Side-chain edits in a minibinder against a JAB domain-containing protein

Target, a JAB domain-containing protein from Methanomicrobiales: MTIRGIKRDLLNLLLELGKDSHPNEFAALLTEECGVISELNLLPGTVTGSSSASVFFDMMPLGTHHAGSAHSHPNGVLRPSGADLNFFPRAGRYNLIIGAPYREGDWRCFTADGEPCELAVIP

Starting minibinder, 77 residues: RRVVSRAALEREARGVARDPRFGVVERRIGPDGRPPLTAVVVRSPRDLARAILRRRISSRVRLERLPDGRYFAVFEQ

Backbone model:
């Protein structure tokens, strides 16, 4: 499946989740539909540092797809931590980090290996 | 006790949402003996984020923009 981008409305929701969770982190898995990331599944707010449950979640039944993940950094650092790098391969190919102050540009996308990647924003 | 499909729940929630006089609508719908589904119509992504976080549970969220610019979303556990 080739991912073309992420829905702007979903990206805006991710930014708002960061704002409303602050100073706590949120984490979610992302699902695509027709090549566009358009749906999220909000995980309990302990994904960073406690991610064993996330592995089981990646093994969900047939018909469930994960394009990647999103999570927030209340410290504003838009780079993956060591814990993030352990999680990304299990979540999928497109992993977003959302950072304080959660403005329109306060996000970055990373591959499963933690390398920066491009992700178009679809209206 | 009745079993309600996700599609039927969405149709009911959209029926409620068609009235532009309502700015924010939240409806809990579900059959007896199953976890309820919640459908919301909200004015903004901020209102949606607040609704999601206040539930304090894992939720699958699908977001759709309505023709009048409001947002329709369904939460399921």
């Amino acid at each position: 499946m080739t991912i073309r981008g992420i829905k702007r409305d979903l990206l805006n929701l991710l930014l708002e989740l960061g704002k409303d969770s602050h100073p706590n982190e949120f984490a979610a898995l992302l699902t695509e539909e027709c090549g566009v990331i358009s749906e999220l599944n909000l995980l309990p707010g302990t994904v960073t540092g406690s991610s064993s449950a996330s592995v089981f979640f990646d093994m969900m039944p047939l018909g469930t797809h994960h394009a990647g993940s999103a999570h927030s950094h209340p410290n504003g650092v838009l780079r993956p931590s060591g814990a993030d790098l352990n999680f990304f391969p299990r979540a999928g190919r497109y992993n977003l980090i959302i950072g304080a102050p959660y403005r329109e540009g306060d996000w970055r996308c990373f591959t499963a290996d933690g390398e920066p990647c491009e992700l178009a924003v679809i209206p | 006790r009745r079993v309600v499909s996700r599609a039927a729940l969405e149709r009911e929630a959209r029926g409620v949402a068609r009235d532009p006089r309502f700015g924010v609508v939240e409806r809990r719908i579900g059959p007896d003996g199953r976890p309820p589904l919640t459908a919301v119509v909200v004015r903004s992504p901020r209102d949606l984020a607040r609704a999601i976080l206040r539930r304090r549970i894992s939720s699958r969220v699908r977001l759709e923009r309505l023709p009048d610019g409001r947002y329709f979303a369904v939460f399921e556990q």

The site combined a helical face of the target with the edge of a strand. In the starting model, the binder's second helix laid Leu48, Ala49, Ile52 and Leu53 over target Leu13 and Leu17, with binder Pro45 and Arg46 against target Asn12 and Glu16. The following binder loop made backbone hydrogen bonds to target Leu40 and Leu42, while binder Arg60 and Arg65 formed salt bridges with target Glu39 and Asp9, respectively.

All structures were predicted, and each outcome came from comparing computed interfaces, with nothing measured. Every edit was made in the binder, on the best design so far, called the template.

Design 1. V61I left predicted affinity about the same, and the starting design remained the template. Both valine and isoleucine at this loop position rested against target Leu40 and shared a backbone hydrogen bond with it. That bond does not involve the side chain, and the extra carbon of isoleucine found no new partner.

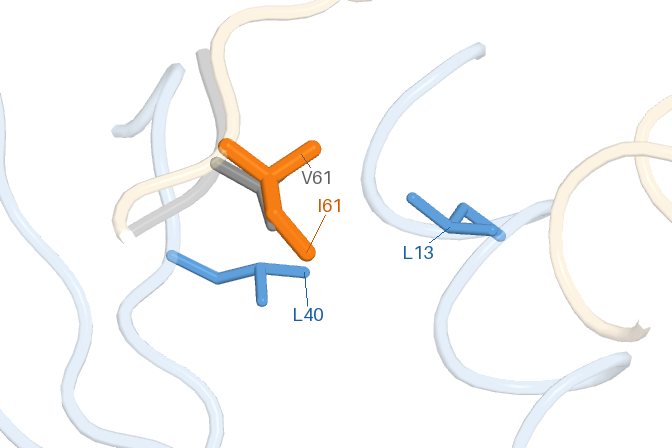
V61I beside target Leu13 and Leu40, with the old side chain in gray, the new one in orange and target residues in blue. Here and below, any dashes link polar atoms that lie close in one sampled model; the text goes by what most predictions agree on, which may be fewer bonds.

Design 2. V3R+A51E+V61I came out ahead in the prediction and became the template. Binder Ile61 met target Leu40 as valine had, and neither loop position 3 nor helix position 51 engaged the target consistently, before or after. Binder Ser59 even lost its backbone hydrogen bond to target Leu42. Since V61I alone had been neutral, the gain presumably needed at least one of the other edits, but the contacts did not explain it.

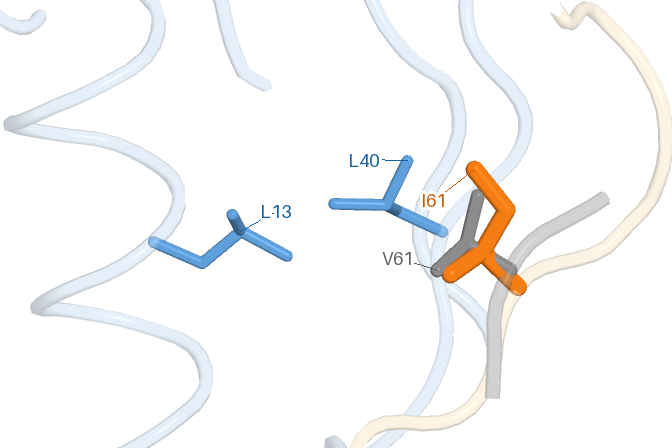
V61I with target Leu13 and Leu40.

Design 3. R46Y brought a large predicted loss and was discarded. In the second helix, arginine had lain against target Glu16, and tyrosine did the same. The edit, however, put a neutral, rigid ring in place of a flexible, positive side chain near the acidic target residues Glu16 and Asp20. Poorer charge complementarity or an awkward fit could have been responsible, although no salt bridge had been seen for Arg46.

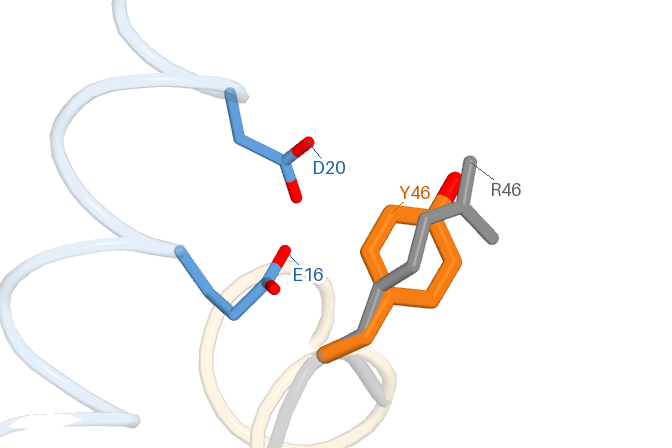
R46Y near target Glu16 and Asp20.

Design 4. With R34P+L53P the modelled interaction got much weaker, so the template stood. Binder loop position 34 had no lasting contact in either form. Binder Leu53 had covered target Leu17 and Asp20, whereas proline held neither, and neighboring Ile52 also came away from target Leu17. Proline lacks the amide hydrogen that a helix uses for bonding, so it may have distorted the second helix, though the two edits were not tested apart.

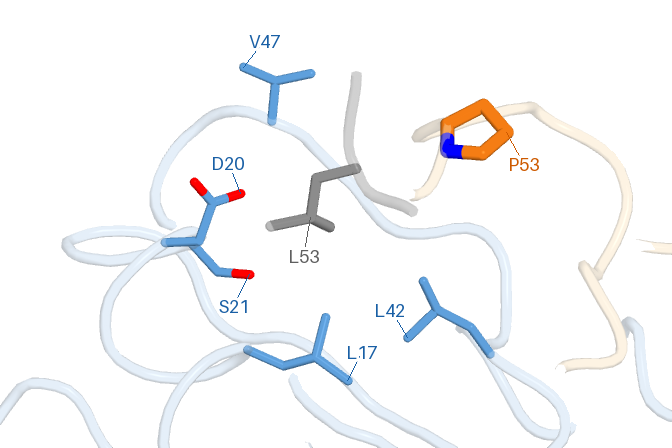
L53P with target Leu17, Asp20, Ser21, Leu42 and Val47.

Design 5. P20S+I52Q was strongly disfavored by the calculation and was dropped. Binder Pro20 lay in a loop with no regular target partner, but binder Ile52 had sat among target Leu13, Leu17 and Leu42. The edited binder could not be placed reliably, so its contacts were unknown. A likely cause was the glutamine amide, which is costly to bury among leucine side chains that offer it no hydrogen bonds.

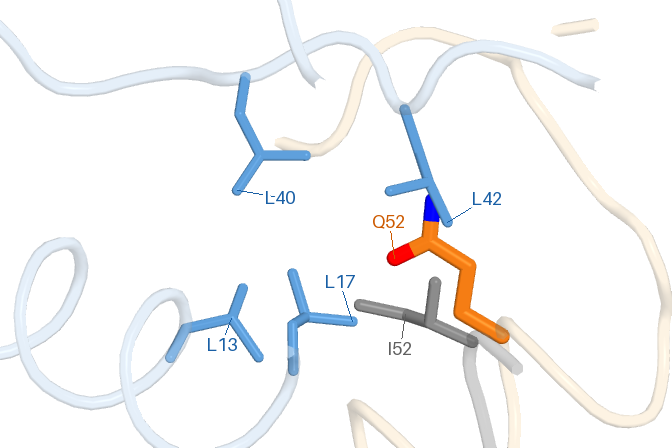
I52Q and target Leu13, Leu17, Leu40 and Leu42.

Design 6. For A49I+R65H, predicted affinity was far lower, and neither edit was kept. Binder Ala49 had fitted against target Glu16 and Leu17, while Arg65, on the binder's second strand, only grazed target Asp9 in this template. Again the prediction gave no trustworthy arrangement of the two chains. Isoleucine may have been too bulky where alanine let the helices approach closely, but the histidine could also have contributed.

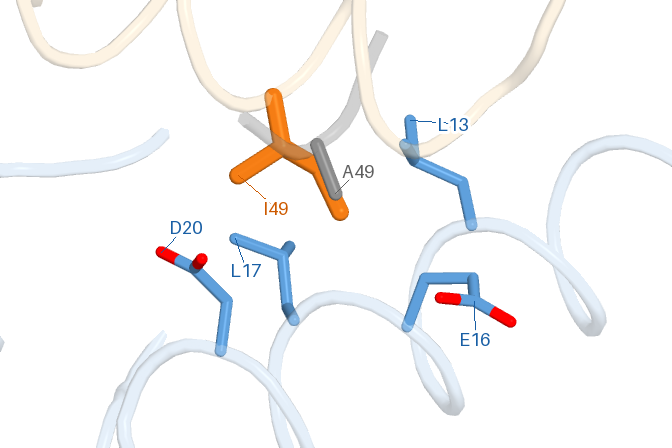
A49I with target Leu13, Glu16, Leu17 and Asp20.

Design 7. R65F fell far behind in the prediction and was set aside. The ring made fuller contact with target Asp9 than arginine had, yet binder Leu63 lost its contact with that aspartate and binder Arg60 no longer lay against target Glu39. Phenylalanine probably covered the carboxylate without compensating its charge and disturbed the adjoining loop. More contact at one position need not improve the whole interface.

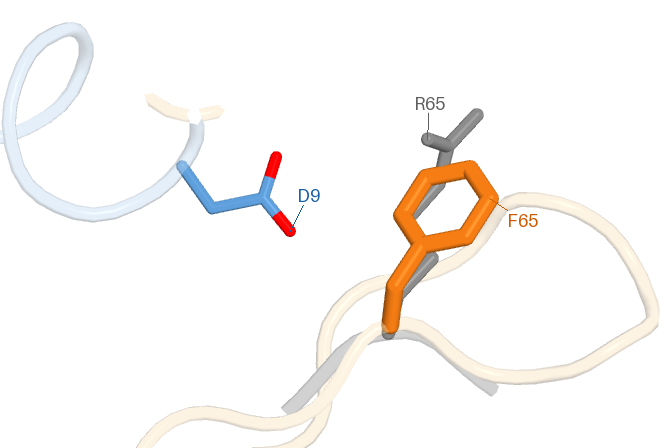
R65F beside target Asp9.

Design 8. L53A+I57R+I61V gave a large predicted loss, leaving the template as it was. Binder Ala53 no longer reached target Leu17 and only brushed Asp20, and binder Arg57 gave up the faint contact that isoleucine had made with target Leu42. Binder Val61 kept its hold on target Leu40, and the backbone bond from binder Ser59 to target Leu42 returned. All three edits reduced hydrophobic character, a plausible shared cause.

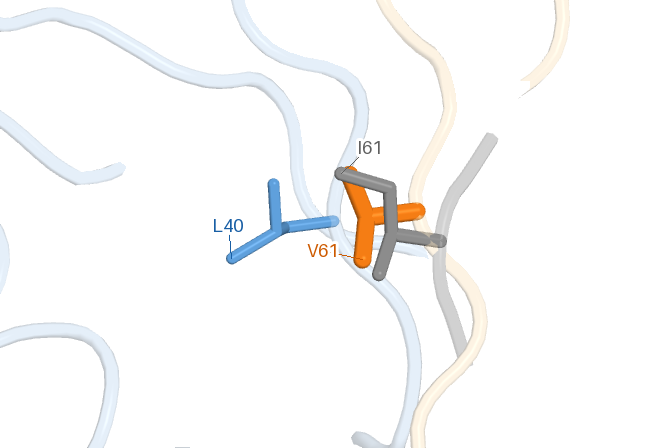
I61V next to target Leu40.

Design 9. The calculation disfavored P45A+L53R+I61T, which was not carried forward. Binder Ala45 still met target Asn12. Binder Arg53 stayed on target Leu17, hydrogen-bonded to Ser21 and the Asp20 backbone, and formed a salt bridge with Asp20, as did binder Arg50. Binder Leu63 also reached target Leu10 and Leu13. However, binder Thr61 retained only its backbone bond to target Leu40, and binder Ile52 left target Leu17. The new polar bonds, which compete with water, may not have repaid the lost nonpolar contact.

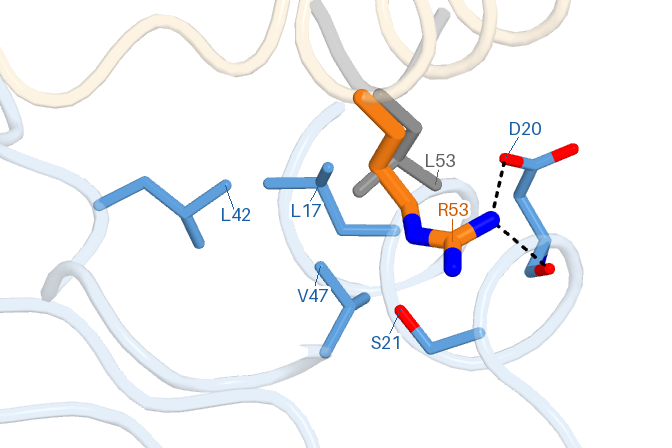
L53R with target Leu17, Asp20, Ser21, Leu42 and Val47.

Design 10. V24D+L63P made no appreciable difference to the prediction, and the template was retained. Binder position 24 stayed out of the interface. In the binder loop, Leu63 had touched only target Asp9, while proline also reached Leu10 and Leu13. Backbone hydrogen bonds appeared from binder Ser58 and Arg60 to target Leu42 and Leu40, respectively, and binder Arg50 paired with target Asp20. Why these additions brought no gain was unclear.

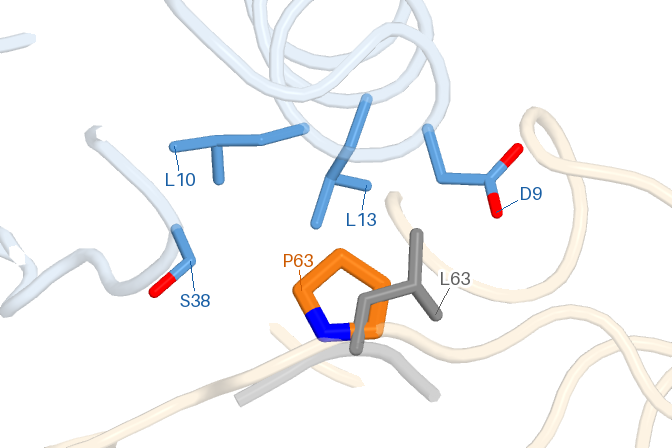
L63P with target Asp9, Leu10, Leu13 and Ser38.

Design 11. L37V+P45A+I61T lowered predicted affinity and was rejected. Position 37, in the binder's first strand, had no persistent target contact either way. Binder Ala45 left target Asn12 and merely skimmed Leu13 and Glu16. This time binder Thr61 kept both kinds of contact with target Leu40, but binder Arg60 stopped resting on target Glu39, while binder Leu63 gained target Leu10. The edits shared with design 9, P45A and I61T, were the natural suspects, though neither had been isolated.

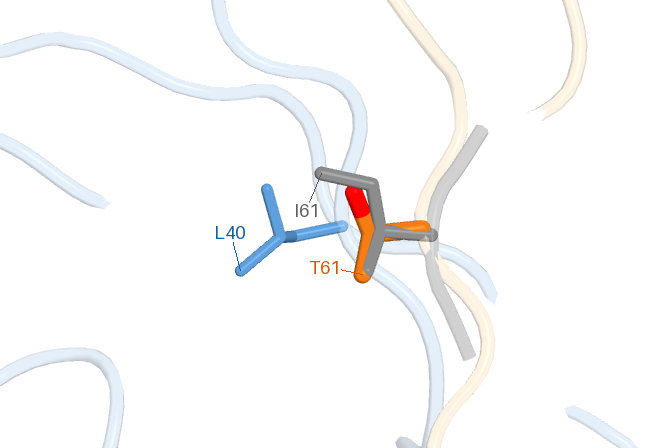
I61T beside target Leu40.

Design 12. L9F+L63P produced a predicted gain and became the new template. Binder Pro63 traded leucine's contact with target Asp9 for target Leu10 and Leu13, suitable partners for a nonpolar ring that also restrains a loop. Position 9, in the binder's first helix, did not engage the target as either residue. Because L63P had been neutral alongside V24D, binder Phe9 may have helped indirectly through the fold, or V24D may have masked a benefit of proline.

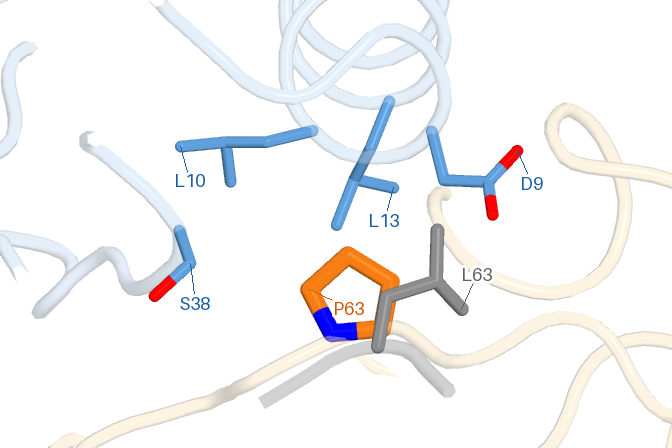
L63P near target Asp9, Leu10, Leu13 and Ser38.

Design 13. R46H+S58T+P63L came out about level in the prediction and was not adopted. Binder His46 exchanged arginine's contact with target Glu16 for a hydrogen bond to target Asp20, and binder Thr58, like serine, stayed at the fringe of target Asn41 and Leu42. Binder Leu63 met target Asp9 and Leu13 instead of Leu10 and Leu13. Binder Ile61 lost its side-chain fit against target Leu40, and binder Arg62 its salt bridge to target Glu39. The new hydrogen bond may have offset these losses.

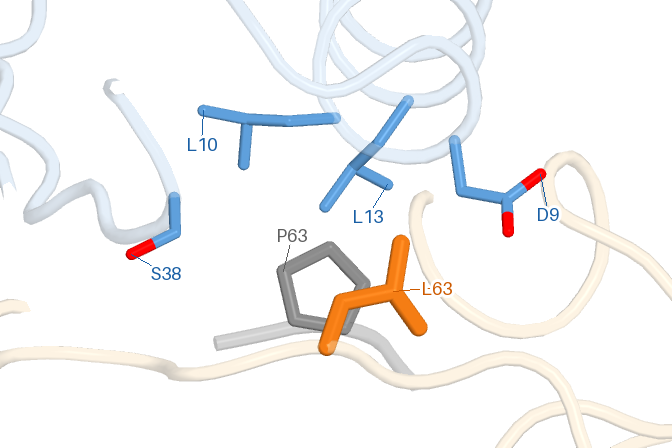
P63L with target Asp9, Leu10, Leu13 and Ser38.

Design 14. After R28V the modelled interaction was essentially unchanged, so the template kept its arginine. Neither side chain at this binder loop position made sustained contact with the target, which probably explains why removing a charge mattered so little here.

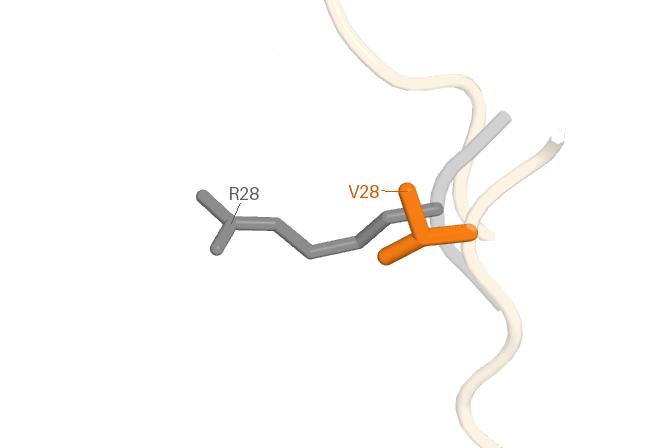
R28V, with no target residue near enough to be drawn.

Design 15. R50Y+I52L+P63I was neither favored nor disfavored by the calculation, and the template stayed. Binder Tyr50, like arginine, made only glancing contact with target Asp20. Binder Leu52 kept target Leu13 but lost Leu42, binder Ile63 lay on target Asp9 and Leu10 instead of Leu10 and Leu13, and binder Arg65 gained a salt bridge to target Asp9. Exchanges among nonpolar residues at 52 and 63 appeared tolerable, at least in this combination.

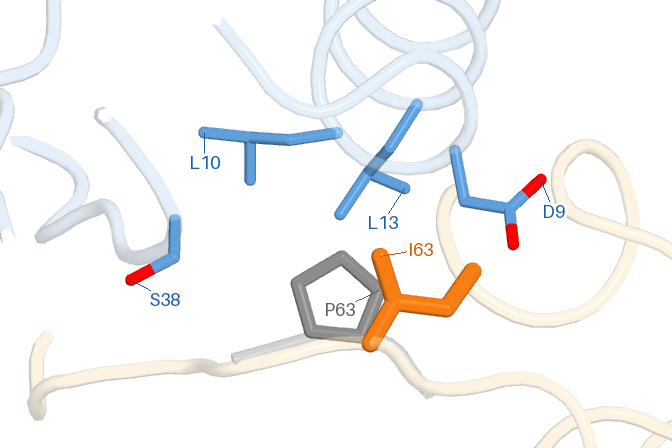
P63I with target Asp9, Leu10, Leu13 and Ser38.

Design 16. R65H+Y71I weakened the modelled interaction and was discarded. Binder His65 lay against target Asp9 and hydrogen-bonded to it, where arginine had made little contact, but Ile71 on the binder's third strand lost tyrosine's contact with that aspartate. Binder Ser58 and Ser59 gained hydrogen bonds to the target Leu42 backbone, while binder Arg60 left target Thr31 and binder Glu76 came close to target Glu39. The missing ring and this meeting of negative charges may have outweighed the new bonds.

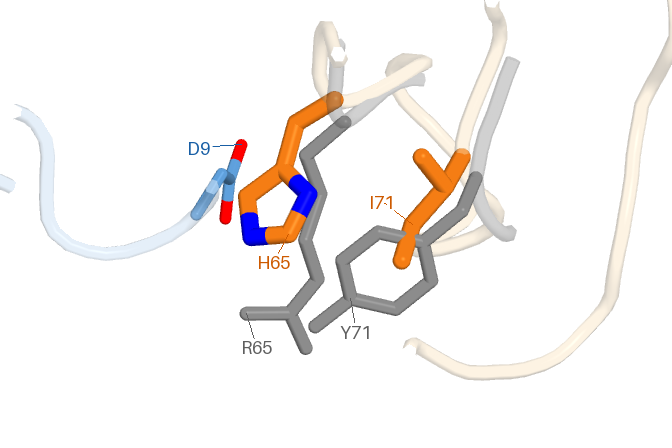
R65H+Y71I with target Asp9.

Design 17. P45A raised predicted affinity and was taken into the template. Alanine sat against target Asn12 just as proline had, and the contacts changed elsewhere. Binder Tyr71 gained a hydrogen bond to target Asn12 and the backbone of binder Arg65 gained one to target Asp9, although binder Arg60 left target Thr31. The smaller residue may have let the binder's strands settle against the target helix. This shifted suspicion for designs 9 and 11 toward I61T, though their template was different.

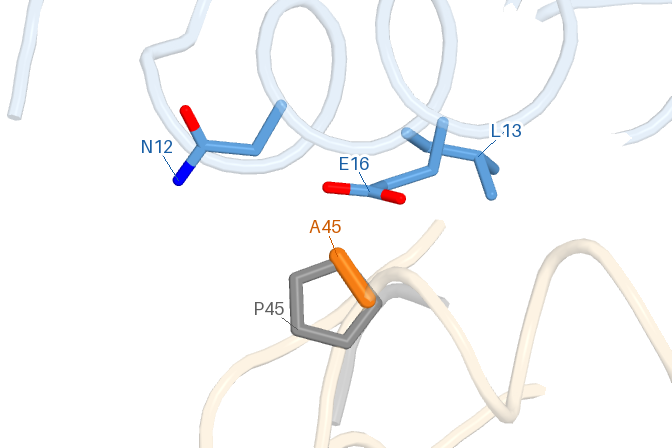
P45A with target Asn12, Leu13 and Glu16.

Design 18. I61V+P63L, restoring two starting residues, caused a large predicted loss and was not kept. Binder Val61 preserved the contacts with target Leu40, and binder Leu63 added target Asp9 to Leu10 and Leu13. However, binder Ile52 parted from target Leu42, binder Arg65 lost its backbone bond to target Asp9, and binder Tyr71 switched its hydrogen bond from target Asn12 to Asp9. Each exchange had appeared in a neutral design earlier, so their effect probably depended on each other or on the template.

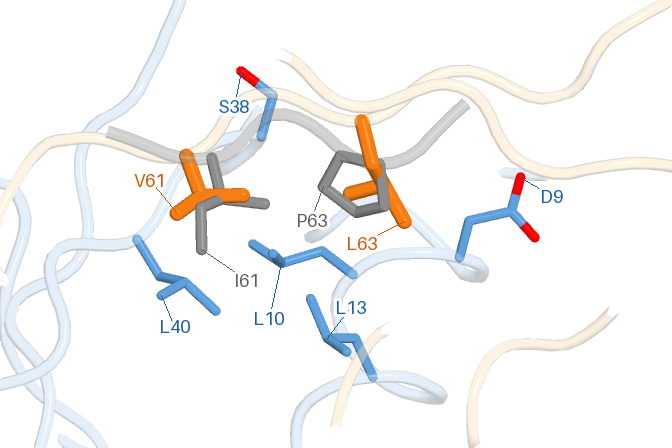
I61V+P63L with target Asp9, Leu10, Leu13, Ser38 and Leu40.

The best design overall was design 17, which carried V3R+L9F+P45A+A51E+V61I+L63P. Its predicted affinity was far higher than that of the start, and its interface was modelled with confidence.

Final sequence: RRRVSRAAFEREARGVARDPRFGVVERRIGPDGRPPLTAVVVRSARDLAREILRRRISSRIRPERLPDGRYFAVFEQ

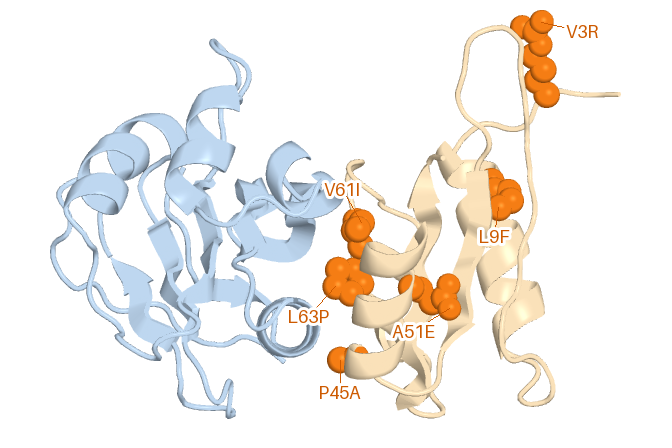
The final complex, with the target in pale blue, the binder in pale orange and side chains that differ from the start as orange spheres.

For this target, the predictions favored a nonpolar helical face over target Leu13, Leu17 and Leu42, built from binder Leu48, Ile52 and Leu53, with small alanines at 45 and 49. In the binder loop they favored Ile61, bonded through its backbone to target Leu40, together with Pro63 against target Leu10 and Leu13. Around this core, arginines faced the target's acidic rim: binder Arg46 at Glu16, Arg50 at Asp20, Arg60 at Glu39, Arg62 at Glu33 and Glu39, and Arg65 at Asp9. Binder Tyr71 spanned target Asp9 and Asn12.

The clearest things to avoid, by the calculation, were tyrosine at binder position 46 and phenylalanine at 65, each tested alone. Combined edits also argued against proline, alanine or arginine at 53, a polar residue at 52 or 61, added bulk at 49, and histidine at 65 or loss of the ring at 71. Extra hydrogen bonds and salt bridges did not reliably raise predicted affinity, and the favored designs all kept the nonpolar core.